Shaping a nanobody against a RelE/ParE family toxin

The target is a type II toxin-antitoxin system toxin of the RelE/ParE family, from Myxococcia, and the sequence shown may be just one domain of it. The binder is a nanobody. All structures and binding effects here are predictions drawn from modelled interfaces, and none is measured.

Target sequence: MNPDAVEFTTSARVELDETLEYIAARNPDAATRLRVAIGATLATLAAPHPRVDGPTARLSTGIPCRQRFVHPVTLYYDRAPGLVLVLHVWHHAREPIAR

Starting nanobody: EVQLVESGGGLVQAGDSLRLSCTASGRTSSIKKVAWFRQAPGKEREFVSVIYLFWGITDYADSVRGRFSISADSAKNTVYLQMNSLKPEDTAVYYCAVSDRETLFAENTDSEFDHWGQGTQVTVSS

The predicted pose of the binder on its target:
């Protein structure tokens, strides 16, 4: 079995970069640890077996998705055949984007 | 508008090591992943290794795993392929290729890469 591909929307990638830059300005090691943790989480989501998805959620736009917490952010993603699409990388302190 | 120049090839004996370099110039800020491919005489070009620059994730073809190591030096816009324990079967023209797509874990075929170098010859004699 092949792993699923993983992609980011433009919004998700911008959010990721902004979060890492913000954290890096205060603590570069913390930013590196988060980047590594997110990468490891993406590998877990990509893995064909066991398939391990996070809880279901719904974006404020009404779009259904899945979520996975990677302190201090939540990854909001959609799973399609052969693909995990990261929709948002969202810091907990911000206004909720999903329910 | 990206130019890629490979270097470091040559003639070596089985068991030797070589380090290939791929230096990018031009619009390098859009490069998200860099791969090495190789083509032996009479064979199809095959995937060797990839590095995803942002994530630092690397992957290798089974035939080279454990012997080859890919790395990047962003300050120099250069990606390296360290080739250890070389075998005559590693004889090929080695190409570097880049993509602005950051798709992780997908199969890395020729069509995934937009810009290619002209290649550097590696010859391993027995």
């Amino acid at each position: 079995m092949n792993p699923d591909a993983v992609e980011f929307t433009t919004s998700a990638r911008v959010e990721l970069d902004e979060t890492l830059e913000y954290i890096a300005a205060r603590n570069p090691d913390a930013a590196t640890r988060l980047r590594v943790a997110i990468g490891a989480t993406l590998a877990t989501l990509a893995a064909p077996h066991p398939r391990v998805d996070g809880p279901t959620a719904r974006l404020s736009t009404g779009i259904p998705c899945r979520q996975r917490f990677v302190h201090p952010v939540t990854l909001y993603y959609d799973r399609a055949p052969g693909l995990v699409l990261v929709l948002h990388v969202w810091h907990h302190a911000r206004e909720p984007i999903a329910r | 508008e990206v130019q890629l120049v490979e270097s470091g090839g040559g003639l070596v004996q089985a068991g030797d090591s070589l380090r290939l370099s791929c230096t990018a110039s031009g619009r390098t800020s859009s490069i998200k992943k860099v791969a090495w491919f190789r083509q032996a005489p009479g064979k199809e070009r095959e995937f060797v290794s990839v590095i995803y620059l942002f994530w630092g994730i690397t992957d290798y073809a089974d035939s080279v795993r454990g012997r080859f190591s890919i790395s990047a030096d962003s300050a120099k816009n250069t990606v390296y392929l360290q080739m250890n324990s070389l075998k005559p079967e590693d004889t090929a023209v080695y190409y570097c290729a880049v993509s602005d797509r950051e798709t992780l874990f997908a199969e890395n075929t020729d069509s995934e890469f937009d810009h290619w170098g002209q290649g550097t010859q590696v010859t391993v004699s027995s």

Numbering is sequential along each chain and follows no antibody scheme. The starting design grips the toxin with two loops. From CDR2, Phe54 lies against the toxin's helical residues Arg13, Leu16, Leu20 and Arg35, and its backbone hydrogen-bonds to Arg35. Beside it, Trp55 rests among the toxin's Phe8, Leu16, Arg35, Ile38, Gly39 and Leu42.

CDR3 follows a strand of the toxin. Its Glu102 forms a salt bridge with the toxin's Arg13, Thr103 hydrogen-bonds to Glu7, Leu104 pairs backbone to backbone with Val6, and Phe105 touches Pro3, Val6, Ala43 and Ala46. In CDR1, Lys32 sits close to the like charge of the toxin's Arg13.

Each step makes replacements in the best nanobody so far, called the template, and is compared with it.

Step 1. Phe54Leu in CDR2 and Leu104Arg in CDR3 give a design predicted to bind far worse. It has no reliable pose, so its contacts cannot be read. One replacement removes a ring from the toxin's helices and the other brings charge to its nonpolar Val6. Either could be responsible.

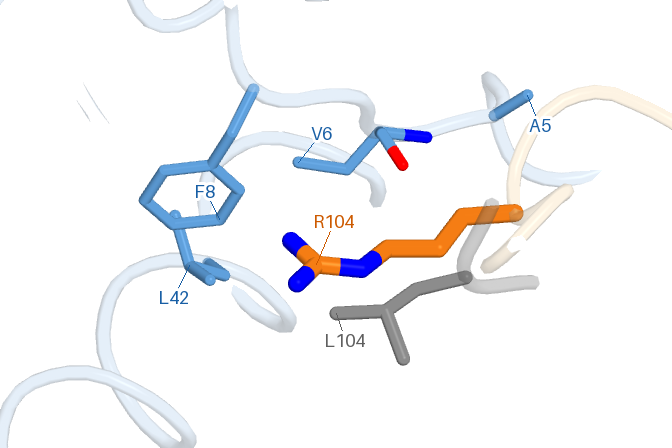
Leu104Arg, laid onto the earlier design's pose near target Val6, Phe8 and Leu42, with the old side chain gray, the new one orange and the target's residues blue. The close-ups each come from a single predicted structure, whose polar contacts are dashed; the discussion ignores those that don't recur across predictions.

Step 2. With Leu104Lys alone, the nanobody is predicted to bind far worse, and its placement is uncertain. Leucine offered a hydrocarbon surface to the toxin's Val6. Lysine prefers to keep its charged tip in water, which probably makes it a poor fit here.

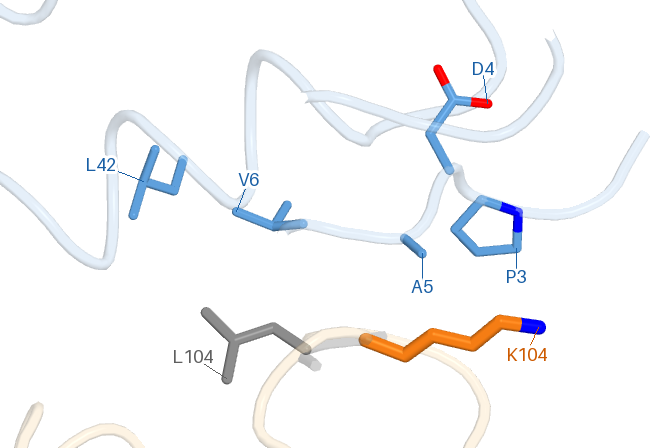
Leu104Lys with target Pro3, Asp4, Ala5, Val6 and Leu42.

Step 3. Phe54Arg is predicted to bind far worse and yields no dependable pose. The phenyl ring lay against the toxin's Leu16 and Leu20, flanked by Arg13 and Arg35. A further arginine would likely be repelled by those charges while serving the leucines poorly.

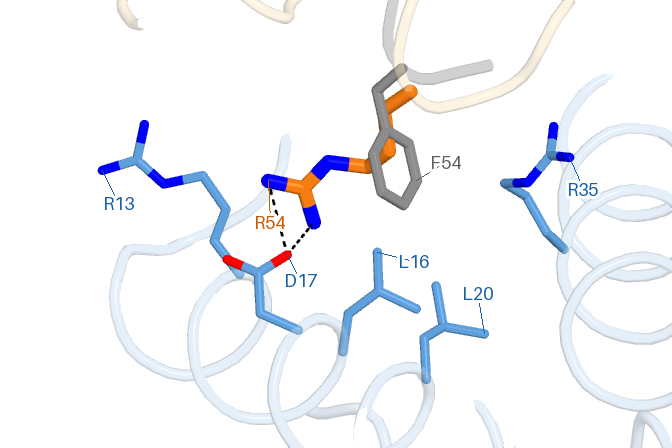
Phe54Arg with target Arg13, Leu16, Leu20 and Arg35.

Step 4. Trp55Ala shortens a CDR2 side chain, and the design is predicted to bind far worse. No convincing arrangement emerges. Tryptophan spanned a largely nonpolar hollow from the toxin's Phe8 to its Ile38 and Leu42, which a methyl group would presumably leave empty.

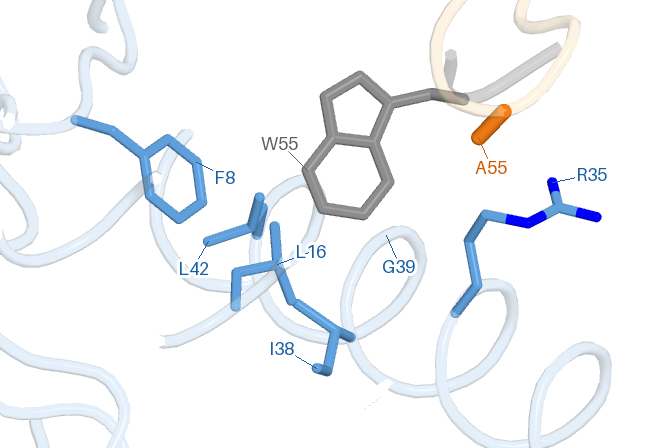
Trp55Ala, laid onto the earlier design's pose, with target Phe8, Leu16, Ile38 and Leu42.

Step 5. Leu104Tyr is predicted to bind better and becomes the template. The backbone bond to the toxin's Val6 survives, while the side chain now leans on Phe8 instead, plausibly a good match of ring to ring. Elsewhere, the binder's Ile57 meets the toxin's Gly39, Ala106 meets Ala5, and Glu107 hydrogen-bonds to Asn2. The binder's Lys32 and Phe54 draw away from the toxin's Arg13, and Phe105 leaves Pro3.

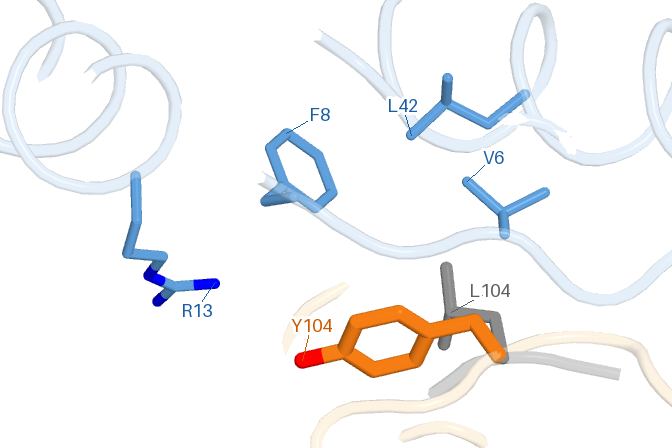
Leu104Tyr with target Val6, Phe8, Arg13 and Leu42.

Step 6. After Ile57Leu in CDR2, the design is predicted to bind worse, so isoleucine stays. Both isomers rest on the toxin's Gly39, and the binder's Tyr104 even gains a hydrogen bond to the toxin's Arg13. The contacts do not explain the decline.

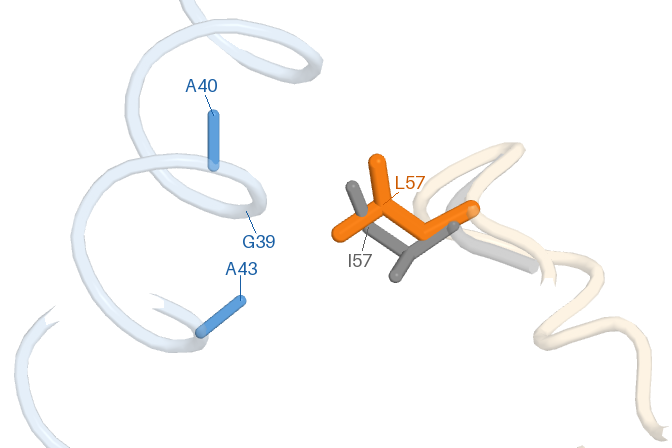
Ile57Leu with target Gly39, Ala40 and Ala43.

Step 7. Trp55Phe is predicted to bind better and is carried forward. The smaller ring gives up the toxin's Leu16 but keeps Phe8, Arg35, Ile38, Gly39 and Leu42. The binder's Phe54 regains the toxin's Arg13 and Phe105 regains Pro3, although Lys32 again approaches Arg13 and the contacts of Ala106 and Glu107 fade. Phenylalanine may fill the hollow while letting its neighbours sit more comfortably.

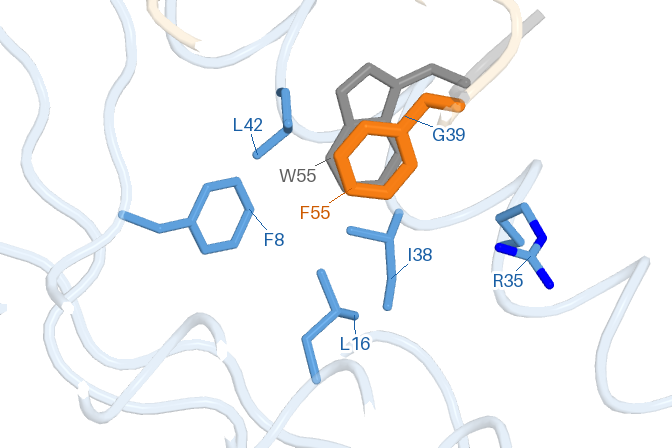
Trp55Phe with target Phe8, Leu16, Arg35, Ile38, Gly39 and Leu42.

Step 8. Ile57Leu, now made beside Phe55, is predicted to bind about as well as the template, which is retained. Isoleucine only grazes the toxin's Gly39 here and leucine sits more fully on it, but the binder's Phe54 loses the toxin's Arg13. These effects may cancel. Comparison with step 6 shows that a replacement's effect can depend on its surroundings.

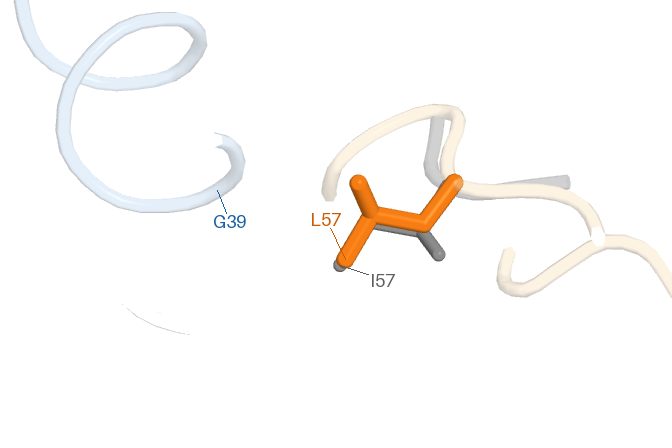
Ile57Leu with target Gly39.

Step 9. Combining Ile57Leu with Ala106Gly in CDR3 produces a design predicted to bind better, and both enter the template. Leu57 covers the toxin's Gly39. Whereas Ala106 just brushed the toxin's Ala5, Gly106 makes backbone hydrogen bonds with Pro3 and Asp4. The binder's Tyr104 reaches the toxin's Leu42 and Glu107 bonds to Asn2 again, while Phe105 lets go of Val6 and Leu42. Since Leu57 alone made little difference, the gain probably comes from glycine's backbone freedom, by itself or together with the leucine.

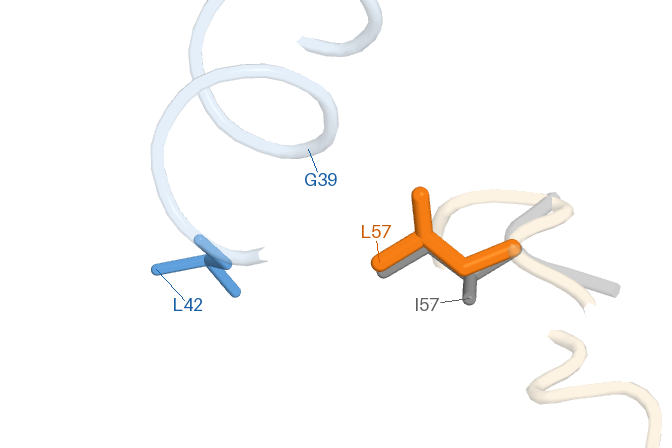
Ile57Leu with target Gly39 and Leu42.

Step 10. Phe105Ile and Gly106Ser, adjacent in CDR3, are together predicted to bind far worse. Ile105 keeps the toxin's Ala43 and picks up Val6 and Leu42, with a backbone bond to Val6, but abandons Pro3 and Ala46. Ser106 merely skims the toxin's Pro3 and Ala5, without glycine's backbone bonds, and the binder's Tyr104 loses Leu42. The two replacements' effects cannot be separated.

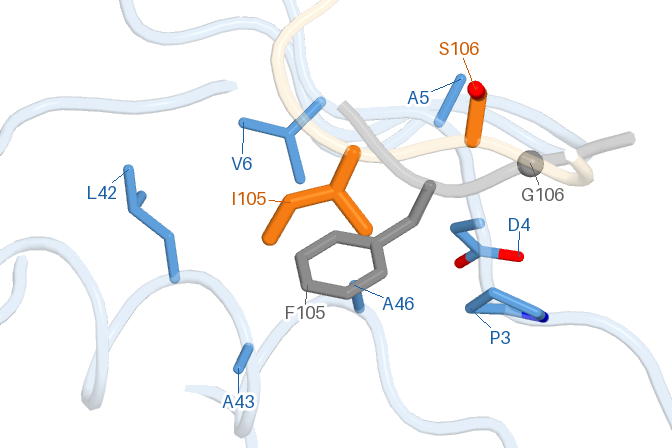
Phe105Ile and Gly106Ser with target Pro3, Asp4, Val6, Ala43 and Ala46.

Step 11. Phe54Ser leaves the nanobody predicted to bind far worse. Serine makes a backbone hydrogen bond to the toxin's Arg35, but the ring's packing against Arg13, Leu16, Leu20 and Arg35 is gone. The binder's Phe105 picks up the toxin's Leu42, evidently too little to compensate. Covering the helices seems to be the main job of position 54.

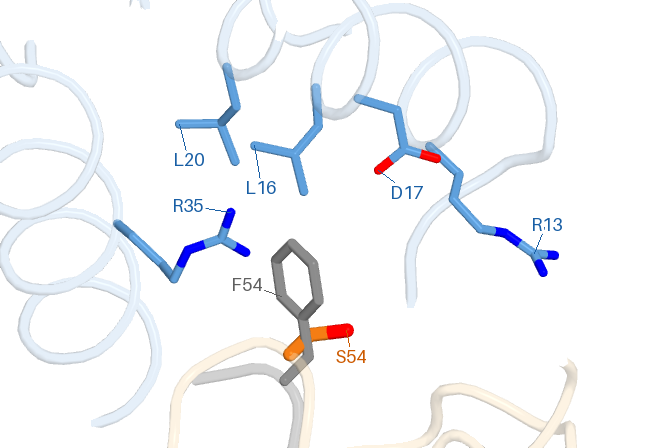
Phe54Ser with target Arg13, Leu16, Leu20 and Arg35.

Step 12. Phe55Gln is predicted to bind far worse, with no trustworthy pose. Phenylalanine nestled against the toxin's Phe8, Ile38 and Leu42. Glutamine is longer than the alanine tried earlier, but its amide needs hydrogen-bond partners that these nonpolar side chains cannot supply, a likely reason for the loss.

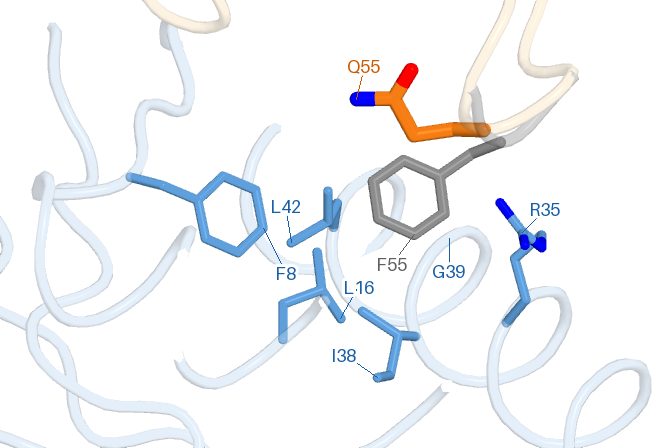
Phe55Gln, laid onto the earlier design's pose, with target Phe8, Ile38 and Leu42.

Step 13. With Leu57Gly, the design is predicted to bind far worse. Position 57 loses the toxin's Gly39 and finds no lasting partner. Other contacts shuffle: the binder's Phe55 trades the toxin's Arg35 for Leu16, Tyr104 trades Leu42 for a hydrogen bond to Arg13, and Phe105 trades Pro3 for Val6. Leucine may both cover the bare helix surface at Gly39 and steady CDR2.

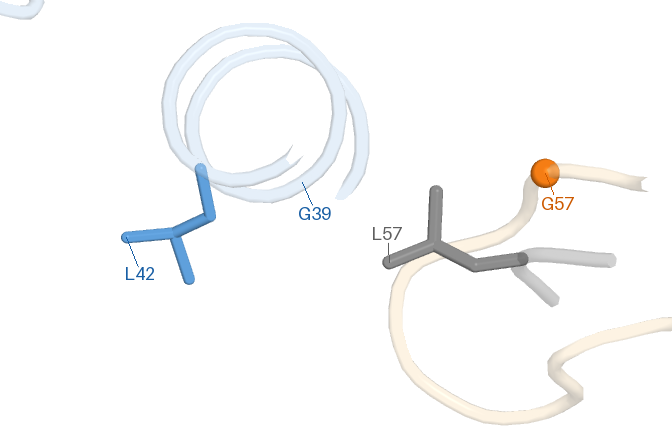
Leu57Gly with target Gly39 and Leu42.

Step 14. Phe55Trp restores the starting residue, and the result is predicted to bind far worse. Tryptophan keeps phenylalanine's partners and adds the toxin's Leu16. In CDR3, however, Glu102 no longer presses on the toxin's Arg13, Tyr104 loses Leu42, and Phe105 exchanges Pro3 for Leu42. As step 7 suggested, the larger ring seems to disturb the neighbouring loop even while touching more of the target itself.

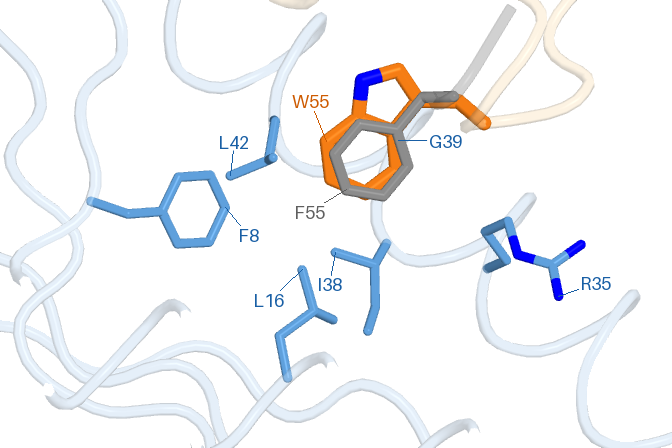
Phe55Trp with target Phe8, Leu16, Arg35, Ile38, Gly39 and Leu42.

Step 15. Phe54Asp paired with Phe55Trp is predicted to bind far worse. Asp54 forms a salt bridge with the toxin's Arg13 and a backbone bond to Arg35, but uncovers Leu20. Trp55 gains the toxin's Leu16 and loses Arg35, and CDR3 suffers the same losses as in step 14. Tryptophan alone already caused a large drop, so aspartate's share is unclear.

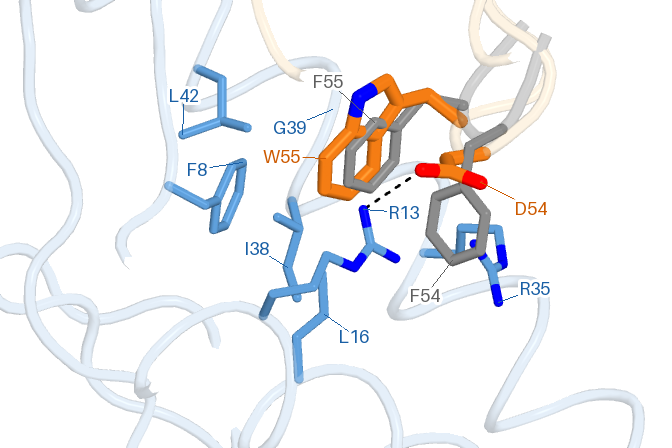
Phe54Asp and Phe55Trp with target Phe8, Arg13, Leu16, Arg35 and Leu42.

Step 16. On its own, Phe54Asp is predicted to bind worse. Aspartate forms salt bridges with the toxin's Arg13 and Arg35 in place of the ring's packing. The binder's Phe55 gains the toxin's Leu16, Leu57 gains Leu42, and Tyr104 bonds to Arg13, while Glu102 loses its close fit there. The drop is milder than with serine, suggesting that complementary charge repays part of the lost nonpolar contact.

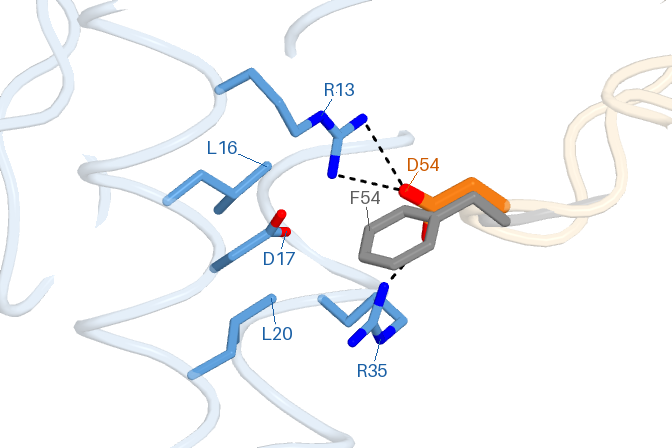
Phe54Asp with target Arg13, Leu16, Leu20 and Arg35.

Step 17. A design carrying Phe54Leu and Tyr104Gly is predicted to bind far worse and cannot be placed reliably. Each loop loses a ring: one from the toxin's Leu16 and Leu20, the other from its Val6, Phe8 and Leu42. As in step 1, leucine at 54 comes with another replacement, so its own effect is unknown.

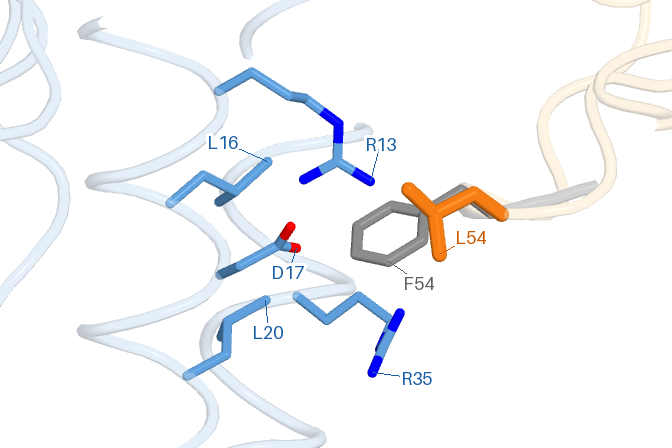
Phe54Leu, laid onto the earlier design's pose, with target Arg13, Leu16, Leu20 and Arg35.

Step 18. Phe54Lys with Thr103Trp in CDR3 is predicted to bind far worse, leaving the pose unresolved. Lysine would put positive charge between the toxin's Arg13 and Arg35. Tryptophan would add bulk beside the strand and remove threonine's hydroxyl, a natural partner for the toxin's Glu7. Either or both may be to blame.

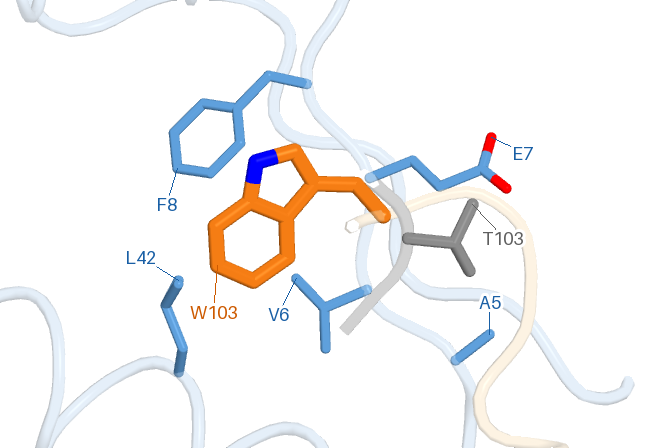
Thr103Trp, laid onto the earlier design's pose, with target Ala5, Val6, Glu7 and Phe8.

Step 19. Tyr104Val is predicted to bind worse. Valine preserves the backbone bond with the toxin's Val6 but loses the side-chain contacts with Val6, Phe8 and Leu42. The binder's Thr103 gains the toxin's Ala5, while Glu102 loosens against Arg13. Valine suits a strand, but seems too short to reach the surface that tyrosine covers.

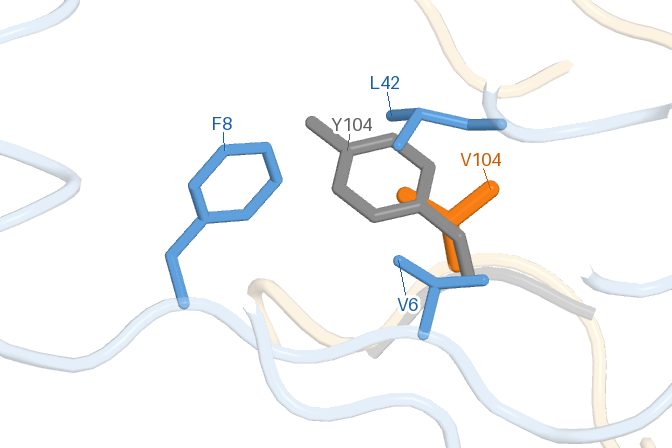
Tyr104Val with target Val6, Phe8 and Leu42.

The best design overall is the template from step 9, carrying Trp55Phe, Ile57Leu, Leu104Tyr and Ala106Gly. It is predicted to bind far better than the starting nanobody, and its interface is modelled with confidence.

Final nanobody: EVQLVESGGGLVQAGDSLRLSCTASGRTSSIKKVAWFRQAPGKEREFVSVIYLFFGLTDYADSVRGRFSISADSAKNTVYLQMNSLKPEDTAVYYCAVSDRETYFGENTDSEFDHWGQGTQVTVSS

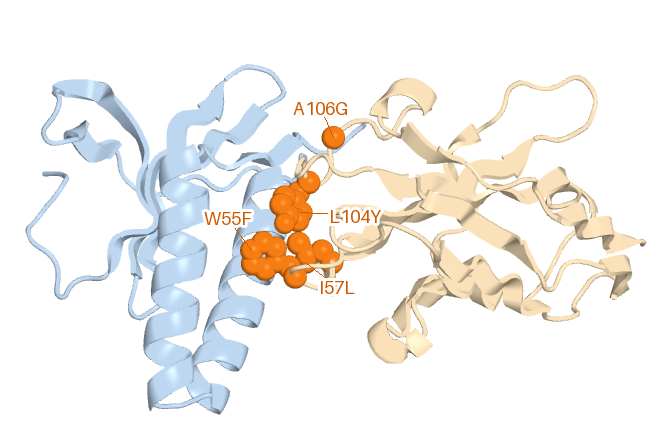
The whole final complex, with the target pale blue, the binder pale orange and the side chains that differ from the start as orange spheres.

Against the toxin's helices, the predictions favor a nonpolar CDR2. Phenylalanine at 54 covers the toxin's Leu16 and Leu20 and the flanking arginines. Phenylalanine at 55 fits the hollow by the toxin's Phe8, Ile38 and Leu42, and leucine at 57 covers Gly39.

Along the toxin's strand, they favor a CDR3 that combines backbone pairing with aromatic packing. Tyrosine at 104 bonds to the toxin's Val6 and reaches Phe8 and Leu42, and glycine at 106 appears to let the backbone meet Pro3 and Asp4. The best design also keeps Phe105 on the toxin's Pro3, Ala43 and Ala46, and pairs its polar Glu102, Thr103 and Glu107 with the toxin's Arg13, Glu7 and Asn2, although none of these binder positions was varied alone.

The predictions argue against positive charge at 54 or 104, a small polar or acidic residue at 54, a tiny, polar or oversized one at 55, glycine at 57, and a short side chain at 104.